# Design review: a minibinder for an IS200-like transposase domain protein

The target is a transposase IS200-like domain-containing protein from Gammaproteobacteria, possibly a single domain of it. Its site spans helices, neighbouring loops and a strand residue, mixing aromatic side chains with polar and acidic ones.

Target sequence: MARKPRFFVSGMPYHLVNRGHNRMPCFGGEADKGTFFSMLCDKLEAFSIKLHAFVLMSNHYHLLVTPDDGAELPHFMQCLGRKYAGYFNTNRQRTGTVWDSKYFASSIESDYYLLACYRYIELNPVRAGLSATPAGYHWSSFHTNACGMKSAIIQPHKTYLALGDCQFSRLKAYRELFNTEMSAEELKQIRLALTKNWVNRQQLEVVRPVPECCG

Starting binder, 93 residues: MKFKDEKEFKEYLKKYGKEYKKELKKFLKKFGLDESYADLLYSYLAEALRKGDKDAFYGYLMFDLVYYRGFKSKELKKYEKFLKRFTDKIFKK

A model of the two together, with the target as the first chain:
């Protein structure tokens, strides 16, 4: 099976997942998460990547991002992963692999699916049994997107901004999305899209998602 | 250090909490940060003390400085020495 190169479209939002090697913890504690997050923010700026939502788990993380230049997204993930792996290994006087060989990525082509990915990411600690509510978990964007805590890092996607005319109405509308559980079908679709890396479909999909008849 | 129950922890905070909050205000002032932030930092410190986990306080503070205040990683280095000294003193290591 020949693996196709992943092609990322500028200005398109993506759901990214990176996992610890063999599902081992990539964050040994809260200090590691804090250090990783500072590196993440340096790389977001260096590669002009907008961050909409995130969660840091013990053995993986999720990002919801939009690259200004799609070609830079793989470089961003590579540089971030390499920088953190160096820190993790040096701090533990170890050598070896920290991350799985490839991160997962999924393109997001509808407003509904984008908001589903926002919810999926911020509900991860509840699904994992780490917190009874998304508000109870420190290492996610929920406090900004649902609770209004101002962030220097989060840049809301236009679909999120369209939830309301002002911050109060957007927060209310966003929180209302959490009043119902995500369906088993929604969860399955998101997980399948990540597992299949549904971003690179040059045979079929890259041409179709962008209306080429206009250009 | 672990606390046997919530009563013991609350008695500990009653005894030492005022001093700790005073030190957090000194930190904020020294580094040009808004002193109104002291209550939030104290809540992070209290949680870390409850767990006996000084890394939790360090992680929460690093996150706060970056995520809410926009600090770059190189700016965090100037706080690192103070933070290690402060947490070692409080956690008695």
């Amino acid at each position: 099976m020949a693996r196709k190169p992943r092609f990322f479209v500028s200005g398109m939002p993506y759901h990214l997942v990176n996992r610890g090697h063999n599902r081992m913890p990539c964050f040994g504690g809260e200090a590691d998460k804090g250090t990783f997050f500072s590196m993440l923010c340096d790389k977001l700026e260096a590669f002009s990547i907008k961050l909409h939502a995130f969660v840091l788990m013990s053995n993986h993380y999720h990002l919801l991002v939009t690259p200004d230049d799609g070609a830079e997204l793989p470089h961003f993930m590579q540089c971030l992963g390499r920088k953190y792996a160096g820190y993790f290994n040096t701090n533990r006087q170890r050598t070896g692999t920290v991350w799985d060989s490839k991160y997962f990525a999924s393109s997001i082509e509808s407003d509904y699916y984008l908001l589903a990915c926002y919810r999926y990411i911020e509900l991860n600690p509840v699904r994992a049994g780490l917190s009874a509510t998304p508000a109870g978990y420190h290492w996610s964007s929920f406090h900004t997107n649902a609770c209004g805590m101002k962030s220097a890092i989060i840049q809301p996607h236009k679909t999120y901004l369209a939830l309301g005319d002002c911050q109060f109405s957007r927060l209310k509308a966003y929180r209302e999305l959490f009043n119902t559980e995500m369906s088993a079908e929604e969860l399955k679709q998101i997980r399948l899209a990540l597992t299949k890396n549904w971003v690179n479909r040059q045979q079929l999909e890259v041409v179709r998602p962008v209306p080429e008849c206009c250009g | 250090m672990k606390f046997k129950d919530e009563k013991e922890f609350k008695e500990y905070l009653k005894k030492y909490g005022k001093e700790y909050k005073k030190e957090l205000k000194k930190f904020l002032k020294k580094f040009g940060l808004d002193e109104s932030y002291a209550d939030l930092l104290y809540s992070y410190l209290a949680e870390a003390l409850r767990k006996g986990d000084k890394d939790a306080f360090y992680g929460y503070l690093m996150f706060d400085l970056v995520y809410y205040r926009g600090f770059k990683s190189k700016e965090l280095k100037k706080y690192e020495k103070f933070l290690k000294r402060f947490t070692d003193k409080i956690f008695k290591k």

At the start, binder helix 3 supplies most contacts, reaching target F37, F54, H138, W139 and the loop from M149 to I154. All structures and outcomes here come from comparing computed predictions, and none is measured.

Each design modifies the incumbent, the best binder so far, and its swaps carry forward only if it takes that place. Residues belong to the binder unless marked as the target's.

Design 1. Y58N, Y68D and R69A alter helix 3, where Y68 rests on target M149, while Y58 and R69 graze target A31 and A152, respectively. Predicted binding is greatly reduced, and the starting binder stays. The new binder cannot be placed reliably, so its contacts offer no explanation, though replacing a packed ring with a charge is a plausible cost.

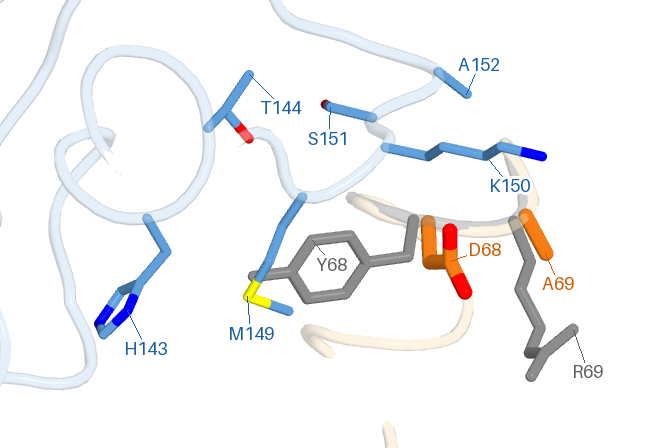
Y68D and R69A near target M149 to A152, with old side chains gray, new ones orange and target residues blue. Only one of the repeated predictions is pictured each time, with dashes for its possible hydrogen bonds; the description keeps to bonds found in a majority of the models.

Design 2. Y44F, D64Y and R69K come together. Y44, on helix 2, lies against target H138, D64 has no stable partner, and R69 skims target A152. Predicted binding is improved, and this becomes the incumbent. F44 reaches target G136, Y137, H138 and H143, Y64 also meets target H138, and Y37 gains contacts with target M149 and K150. Broader packing around the histidines probably helps, though no swap is isolated.

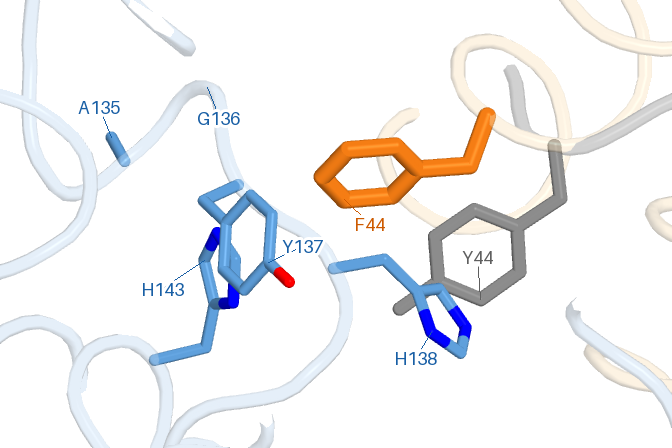
Y44F beside target G136, Y137, H138 and H143, with the old binder laid onto the new pose.

Design 3. M62I and V66A change helix 3, where M62 contacts target A31 and G34, and V66 contacts target F37, S38 and C41. The design outperforms the incumbent in silico and replaces it. I62 only brushes the target and A66 keeps just target S38, but L40, S43 and the F44 backbone gain contacts with target H138 as F44 sheds some other packing. Shorter side chains may let the helices settle differently.

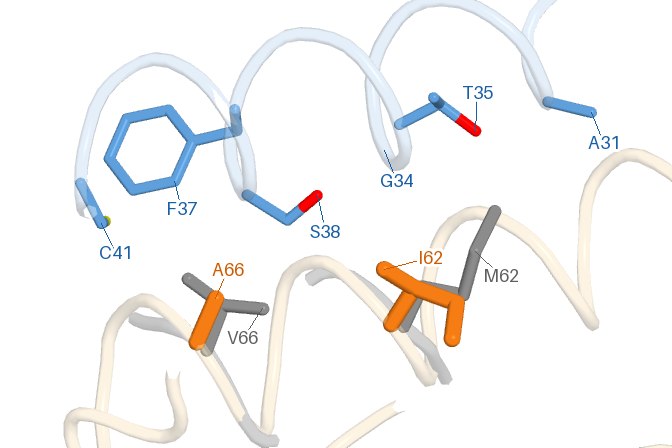
V66A and M62I facing target A31, G34, F37, S38 and C41.

Design 4. S36V, F63W and K69W replace a ring seated against target F37, F54 and W139 (F63) and two residues at the interface margin. The combination is predicted to be very harmful. W63 exchanges target F54 for H138, and L40 loses both target histidines. The larger indole may fit the aromatic pocket poorly and disturb helix 2.

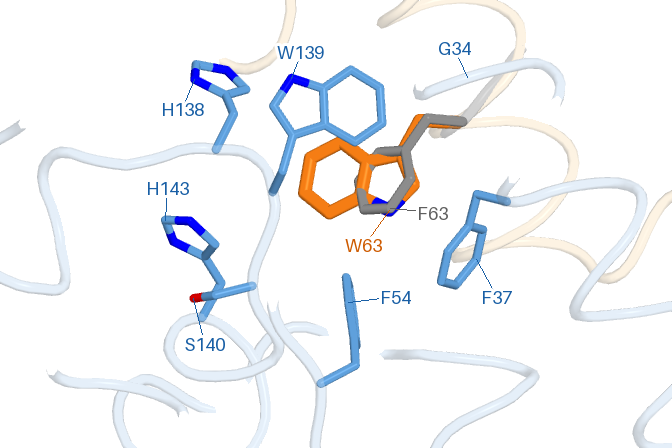
F63W among target F37, F54, H138 and W139.

Design 5. F44W and Y68H exchange two aromatics. F44 contacts target H138 and W139, while Y68 lies along target M149 to S151 and makes a backbone hydrogen bond with target A152. Predicted binding is sharply reduced. Both new side chains form hydrogen bonds, but W44 loses target W139, and H68 loses target S151 and A152. The new bonds apparently cannot repay the lost fit.

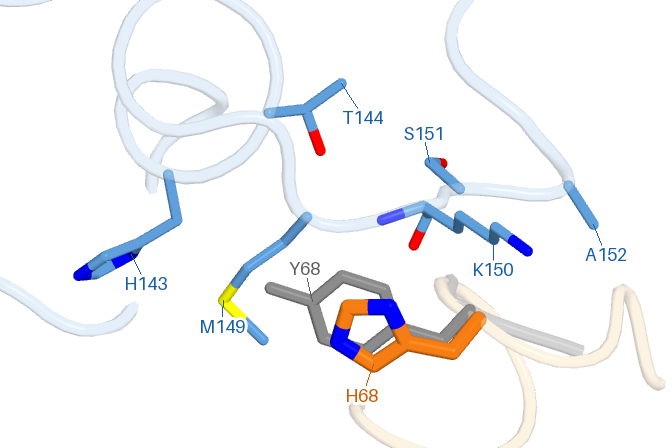
Y68H alongside target M149, K150, S151 and A152.

Design 6. The swaps are S36A, D55R and Y60S. S36 and D55 lightly touch target M149 and A31, respectively, and Y60 covers target H138 and W139. This design underperforms in silico. S60 merely grazes target E30 and W139, and R55 finds no firm partner. Serine is probably too small to provide the cover that the ring gives.

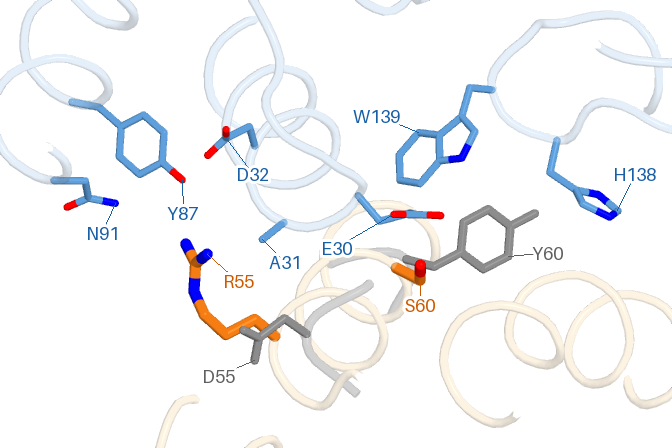
Y60S and D55R near target E30, A31, N91, H138 and W139.

Design 7. Y37M and S43M modify helix 2. Y37 leans on target M149 and hydrogen-bonds to the target K150 backbone, while S43 bonds to target H138. The pair is predicted to be harmful. M37 keeps the packing, but both hydrogen bonds disappear. Methionine has no hydroxyl to make them, which may account for the decline.

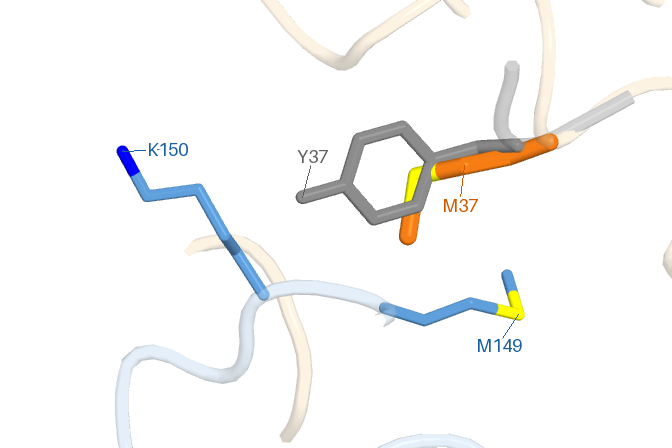
Y37M next to target M149 and K150.

Design 8. A66S and S73P affect an alanine against target S38 and a helix 4 serine that bonds to target D42 through both side chain and backbone. Predicted binding is reduced. S66 adds target F37, and P73 sits against target S38, M39 and D42 without either bond. Proline lacks both a hydroxyl and an amide hydrogen, so it likely suits the carboxylate less well.

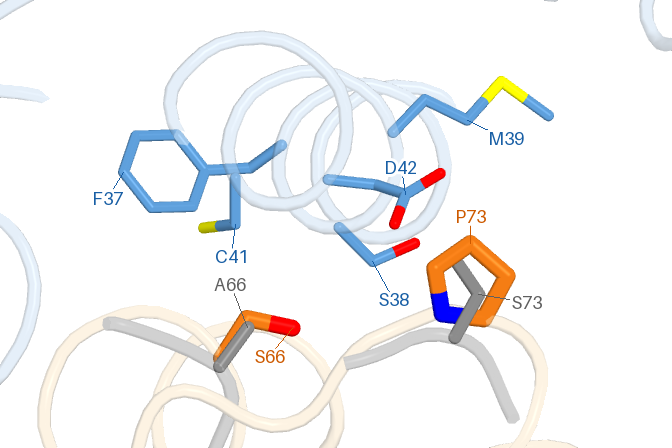
A66S and S73P opposite target F37, S38, M39 and D42.

Design 9. Y37Q and Y68E replace the two tyrosines that contact target M149 and K150. In silico, the design underperforms by a wide margin. Q37 preserves packing and its hydrogen bond, whereas E68 retains only the backbone bond to target A152. Lost ring packing at 68 is the likelier cause, and a new salt bridge from D34 to target K150 does not compensate.

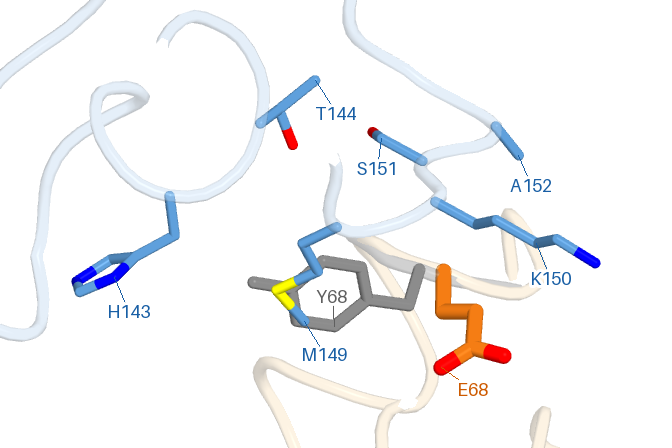
Y68E beside the target loop from M149 to A152.

Design 10. A56L and G59M enlarge two helix 3 residues. A56 meets target E30, and G59 sits just within reach of target A31, G34 and W139. The swaps are predicted to be strongly harmful. L56 keeps its partner and M59 presses on target A31 and G34, but L40, S43 and the F44 backbone lose target H138. Added bulk may shift the binder enough to loosen helix 2.

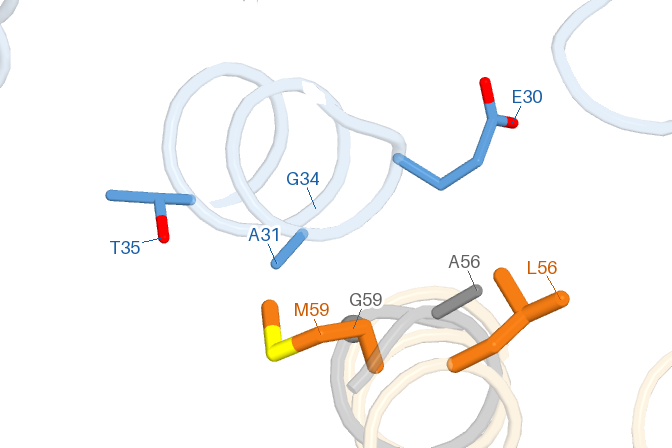
G59M and A56L facing target E30, A31, G34 and T35.

Design 11. E47Q accompanies G59W and A66W. E47 skims target G136 and H138, G59 makes only glancing contacts, and A66 rests on target S38. Predicted binding is reduced. Q47 bonds to the target G136 backbone and both tryptophans reach target G34, yet L40, S43 and the F44 backbone again let go of target H138. The extra packing seems to come at the expense of helix 2.

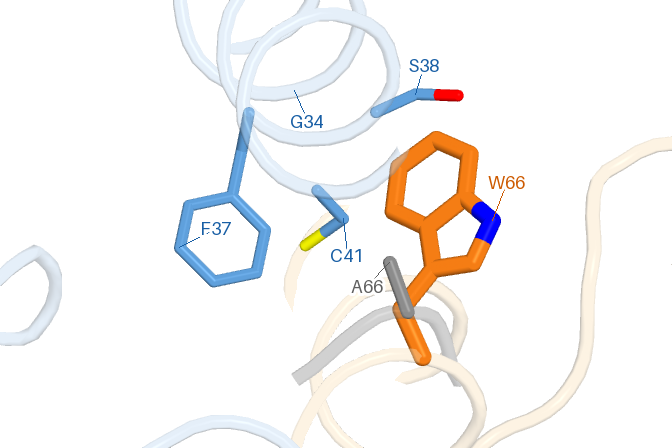
A66W against target G34, F37, S38 and C41.

Design 12. S36W and K69D change residues that only brush target M149 and A152, respectively. The result underperforms badly in silico. Both replacements remain peripheral, and although E47 gains a bond to target H138, L40 and S43 lose their histidine contacts. The local contacts do not explain so large a drop.

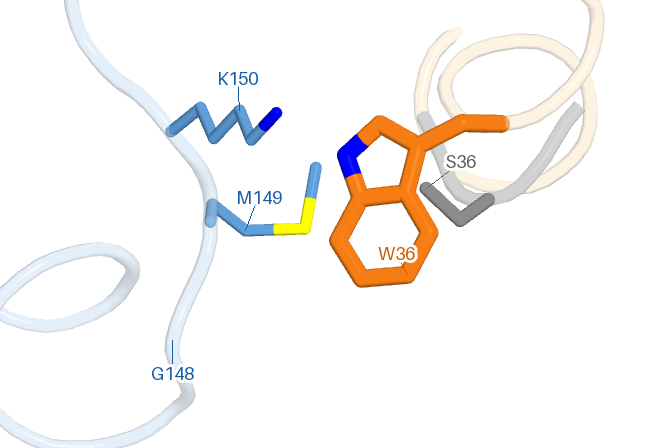
S36W near target G148, M149 and K150.

Design 13. F44Y and Y67F add one hydroxyl and remove another. F44 touches target H138 and W139, while Y67 nestles among target F37, F54, I153 and I154 and bonds to target T144. The exchange is predicted to be harmful. F67 stays packed but loses that bond, and Y44 loses target W139 and its backbone bond to target H138. Either could matter, and design 2 is also consistent with a preference for F44.

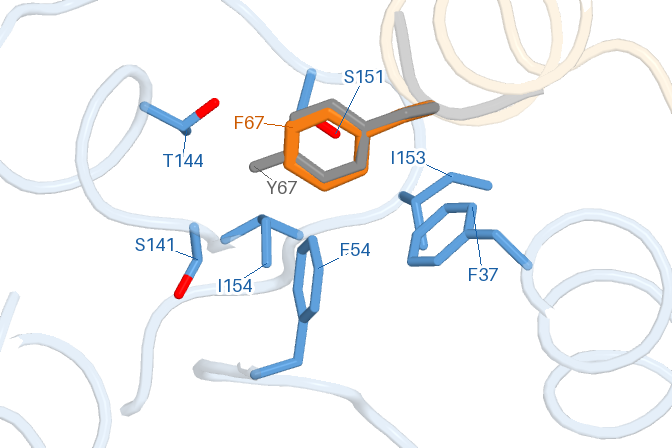
Y67F among target F37, F54, T144, I153 and I154.

Design 14. G59I and K69L put branched hydrophobes where G59 grazes target A31, G34 and W139 and K69 grazes target A152. Predicted binding is greatly reduced. I59 contacts target E30, A31 and W139, L69 stays marginal, and L40 and S43 lose target H138. Filling the space at 59 may again displace helix 2, although the penalty does not track side-chain size across these combinations.

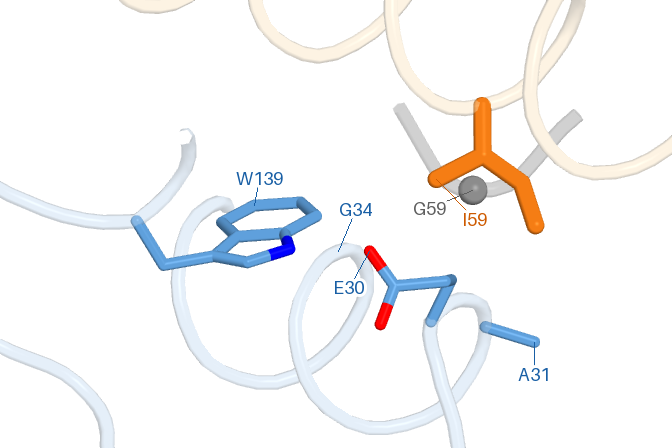
G59I beside target E30, A31, G34 and W139.

Design 15. E47Y, F63M and K69H alter two lightly engaged positions, 47 and 69, and the ring that contacts target F37, F54 and W139. The design underperforms in silico. Y47 gains packing against target H138, while M63 meets target H138 and W139 but neither phenylalanine. A flexible chain probably fills this pocket less well than a flat ring.

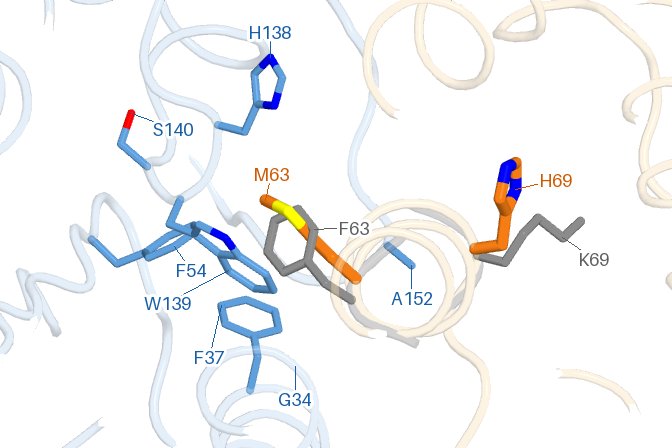
F63M and K69H with target F37, F54, H138, W139 and A152.

Design 16. Y37W and F63Y keep both positions aromatic. Y37 contacts target M149 and K150, and F63 occupies the aromatic pocket. Predicted binding is reduced. W37 spreads over target C147 to M149 without the bond to target K150. Y63 keeps its packing and bonds to the target H138 backbone, while F44 loses its own bond to that residue. Either lost bond could contribute.

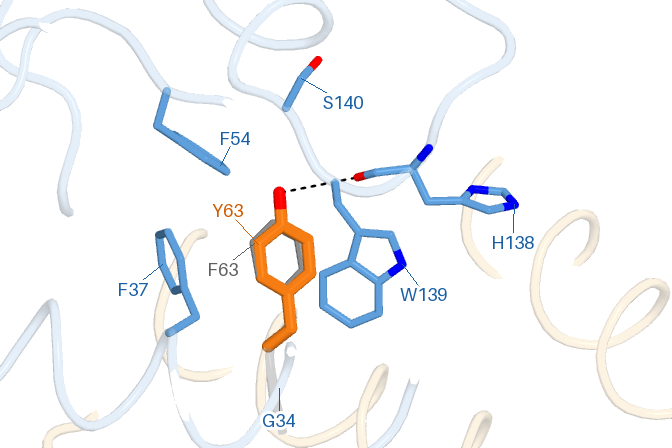
F63Y amid target F37, F54, H138 and W139.

Design 17. The swaps are S43N, A56F and I62L. S43 bonds to target H138, A56 abuts target E30, and I62 skims target G34 and S38. Together they are predicted to be very harmful. N43 has no lasting contact, F56 gains no partner, and L62 remains loosely engaged. L40 and the F44 backbone also lose target H138, suggesting that the hold on this histidine is the problem.

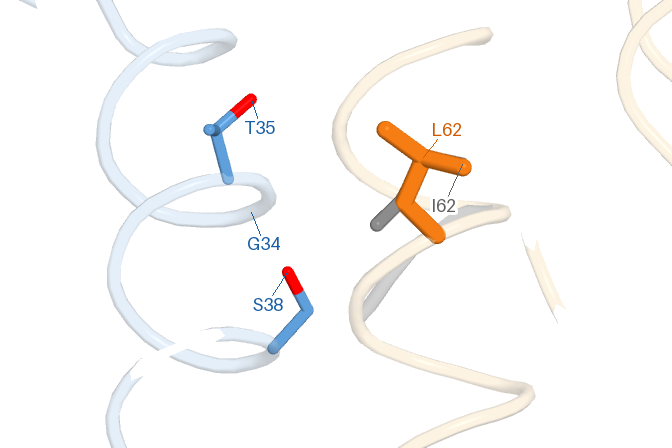
I62L near target G34, T35 and S38.

Design 18. F63Q and L76T introduce polar side chains. F63 sits against target F37, F54 and W139, and L76, on helix 4, just reaches target S38. Predicted binding is sharply reduced. T76 keeps that faint contact, but Q63 loses target F54, and helix 2 loses its bonds to target H138. A polar amide is probably a poor match for the hydrophobic pocket.

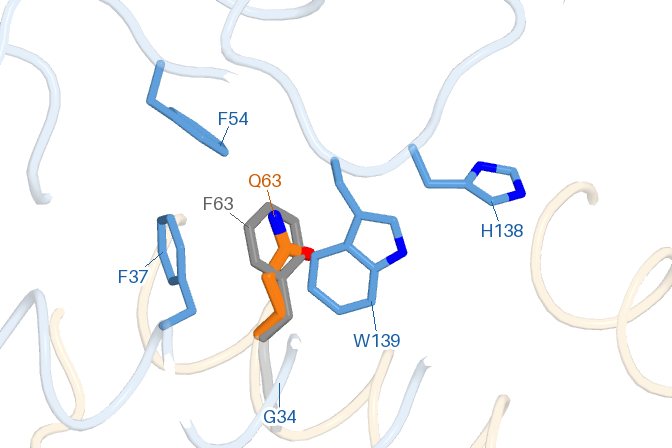
F63Q among target F37, F54, H138 and W139.

The best overall is design 3, which carries Y44F, M62I, D64Y, V66A and R69K. Its predicted binding is greatly improved over the start, and its interface is modelled with confidence.

Final sequence: MKFKDEKEFKEYLKKYGKEYKKELKKFLKKFGLDESYADLLYSFLAEALRKGDKDAFYGYLIFYLAYYKGFKSKELKKYEKFLKRFTDKIFKK

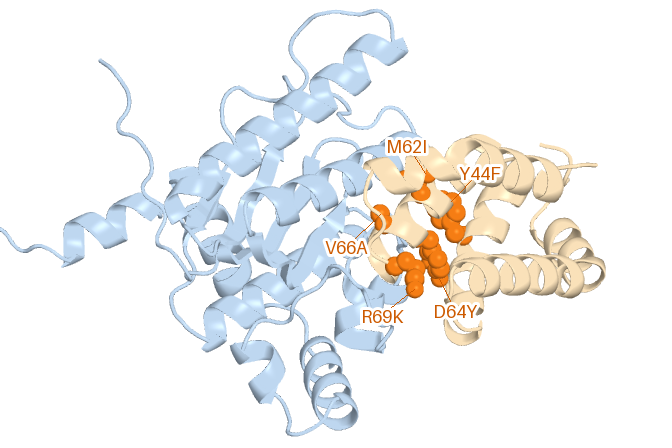
The whole final complex, with the target pale blue, the binder pale orange and side chains that differ from the start as orange spheres.

Because every design combines swaps, preferences at single positions are inferences. The predictions favor an aromatic face on helix 3: phenylalanine at 63 against target F37, F54 and W139, tyrosine at 67 to pack and bond to target T144, and tyrosines at 60 and 68 to cover target H138 and W139 and the target M149 loop. On helix 2, they favor L40, S43 and F44 around target H138, whose contacts erode in many underperforming designs, and Y37 bonded to the target K150 backbone. At the acidic edge, K72 forms a salt bridge with target E45, and S73 donates hydrogen bonds to target D42.

The predictions also favor small residues facing the target helix from E30 to S38, namely A56, G59 and A66. S36, I62 and K69 are worth keeping despite their light contacts, since every design replacing them underperforms in silico. The changes to avoid, by the same predictions, are added bulk at the small positions, polar or charged replacements for the packed rings, and loss of the hydroxyls that bond to the target.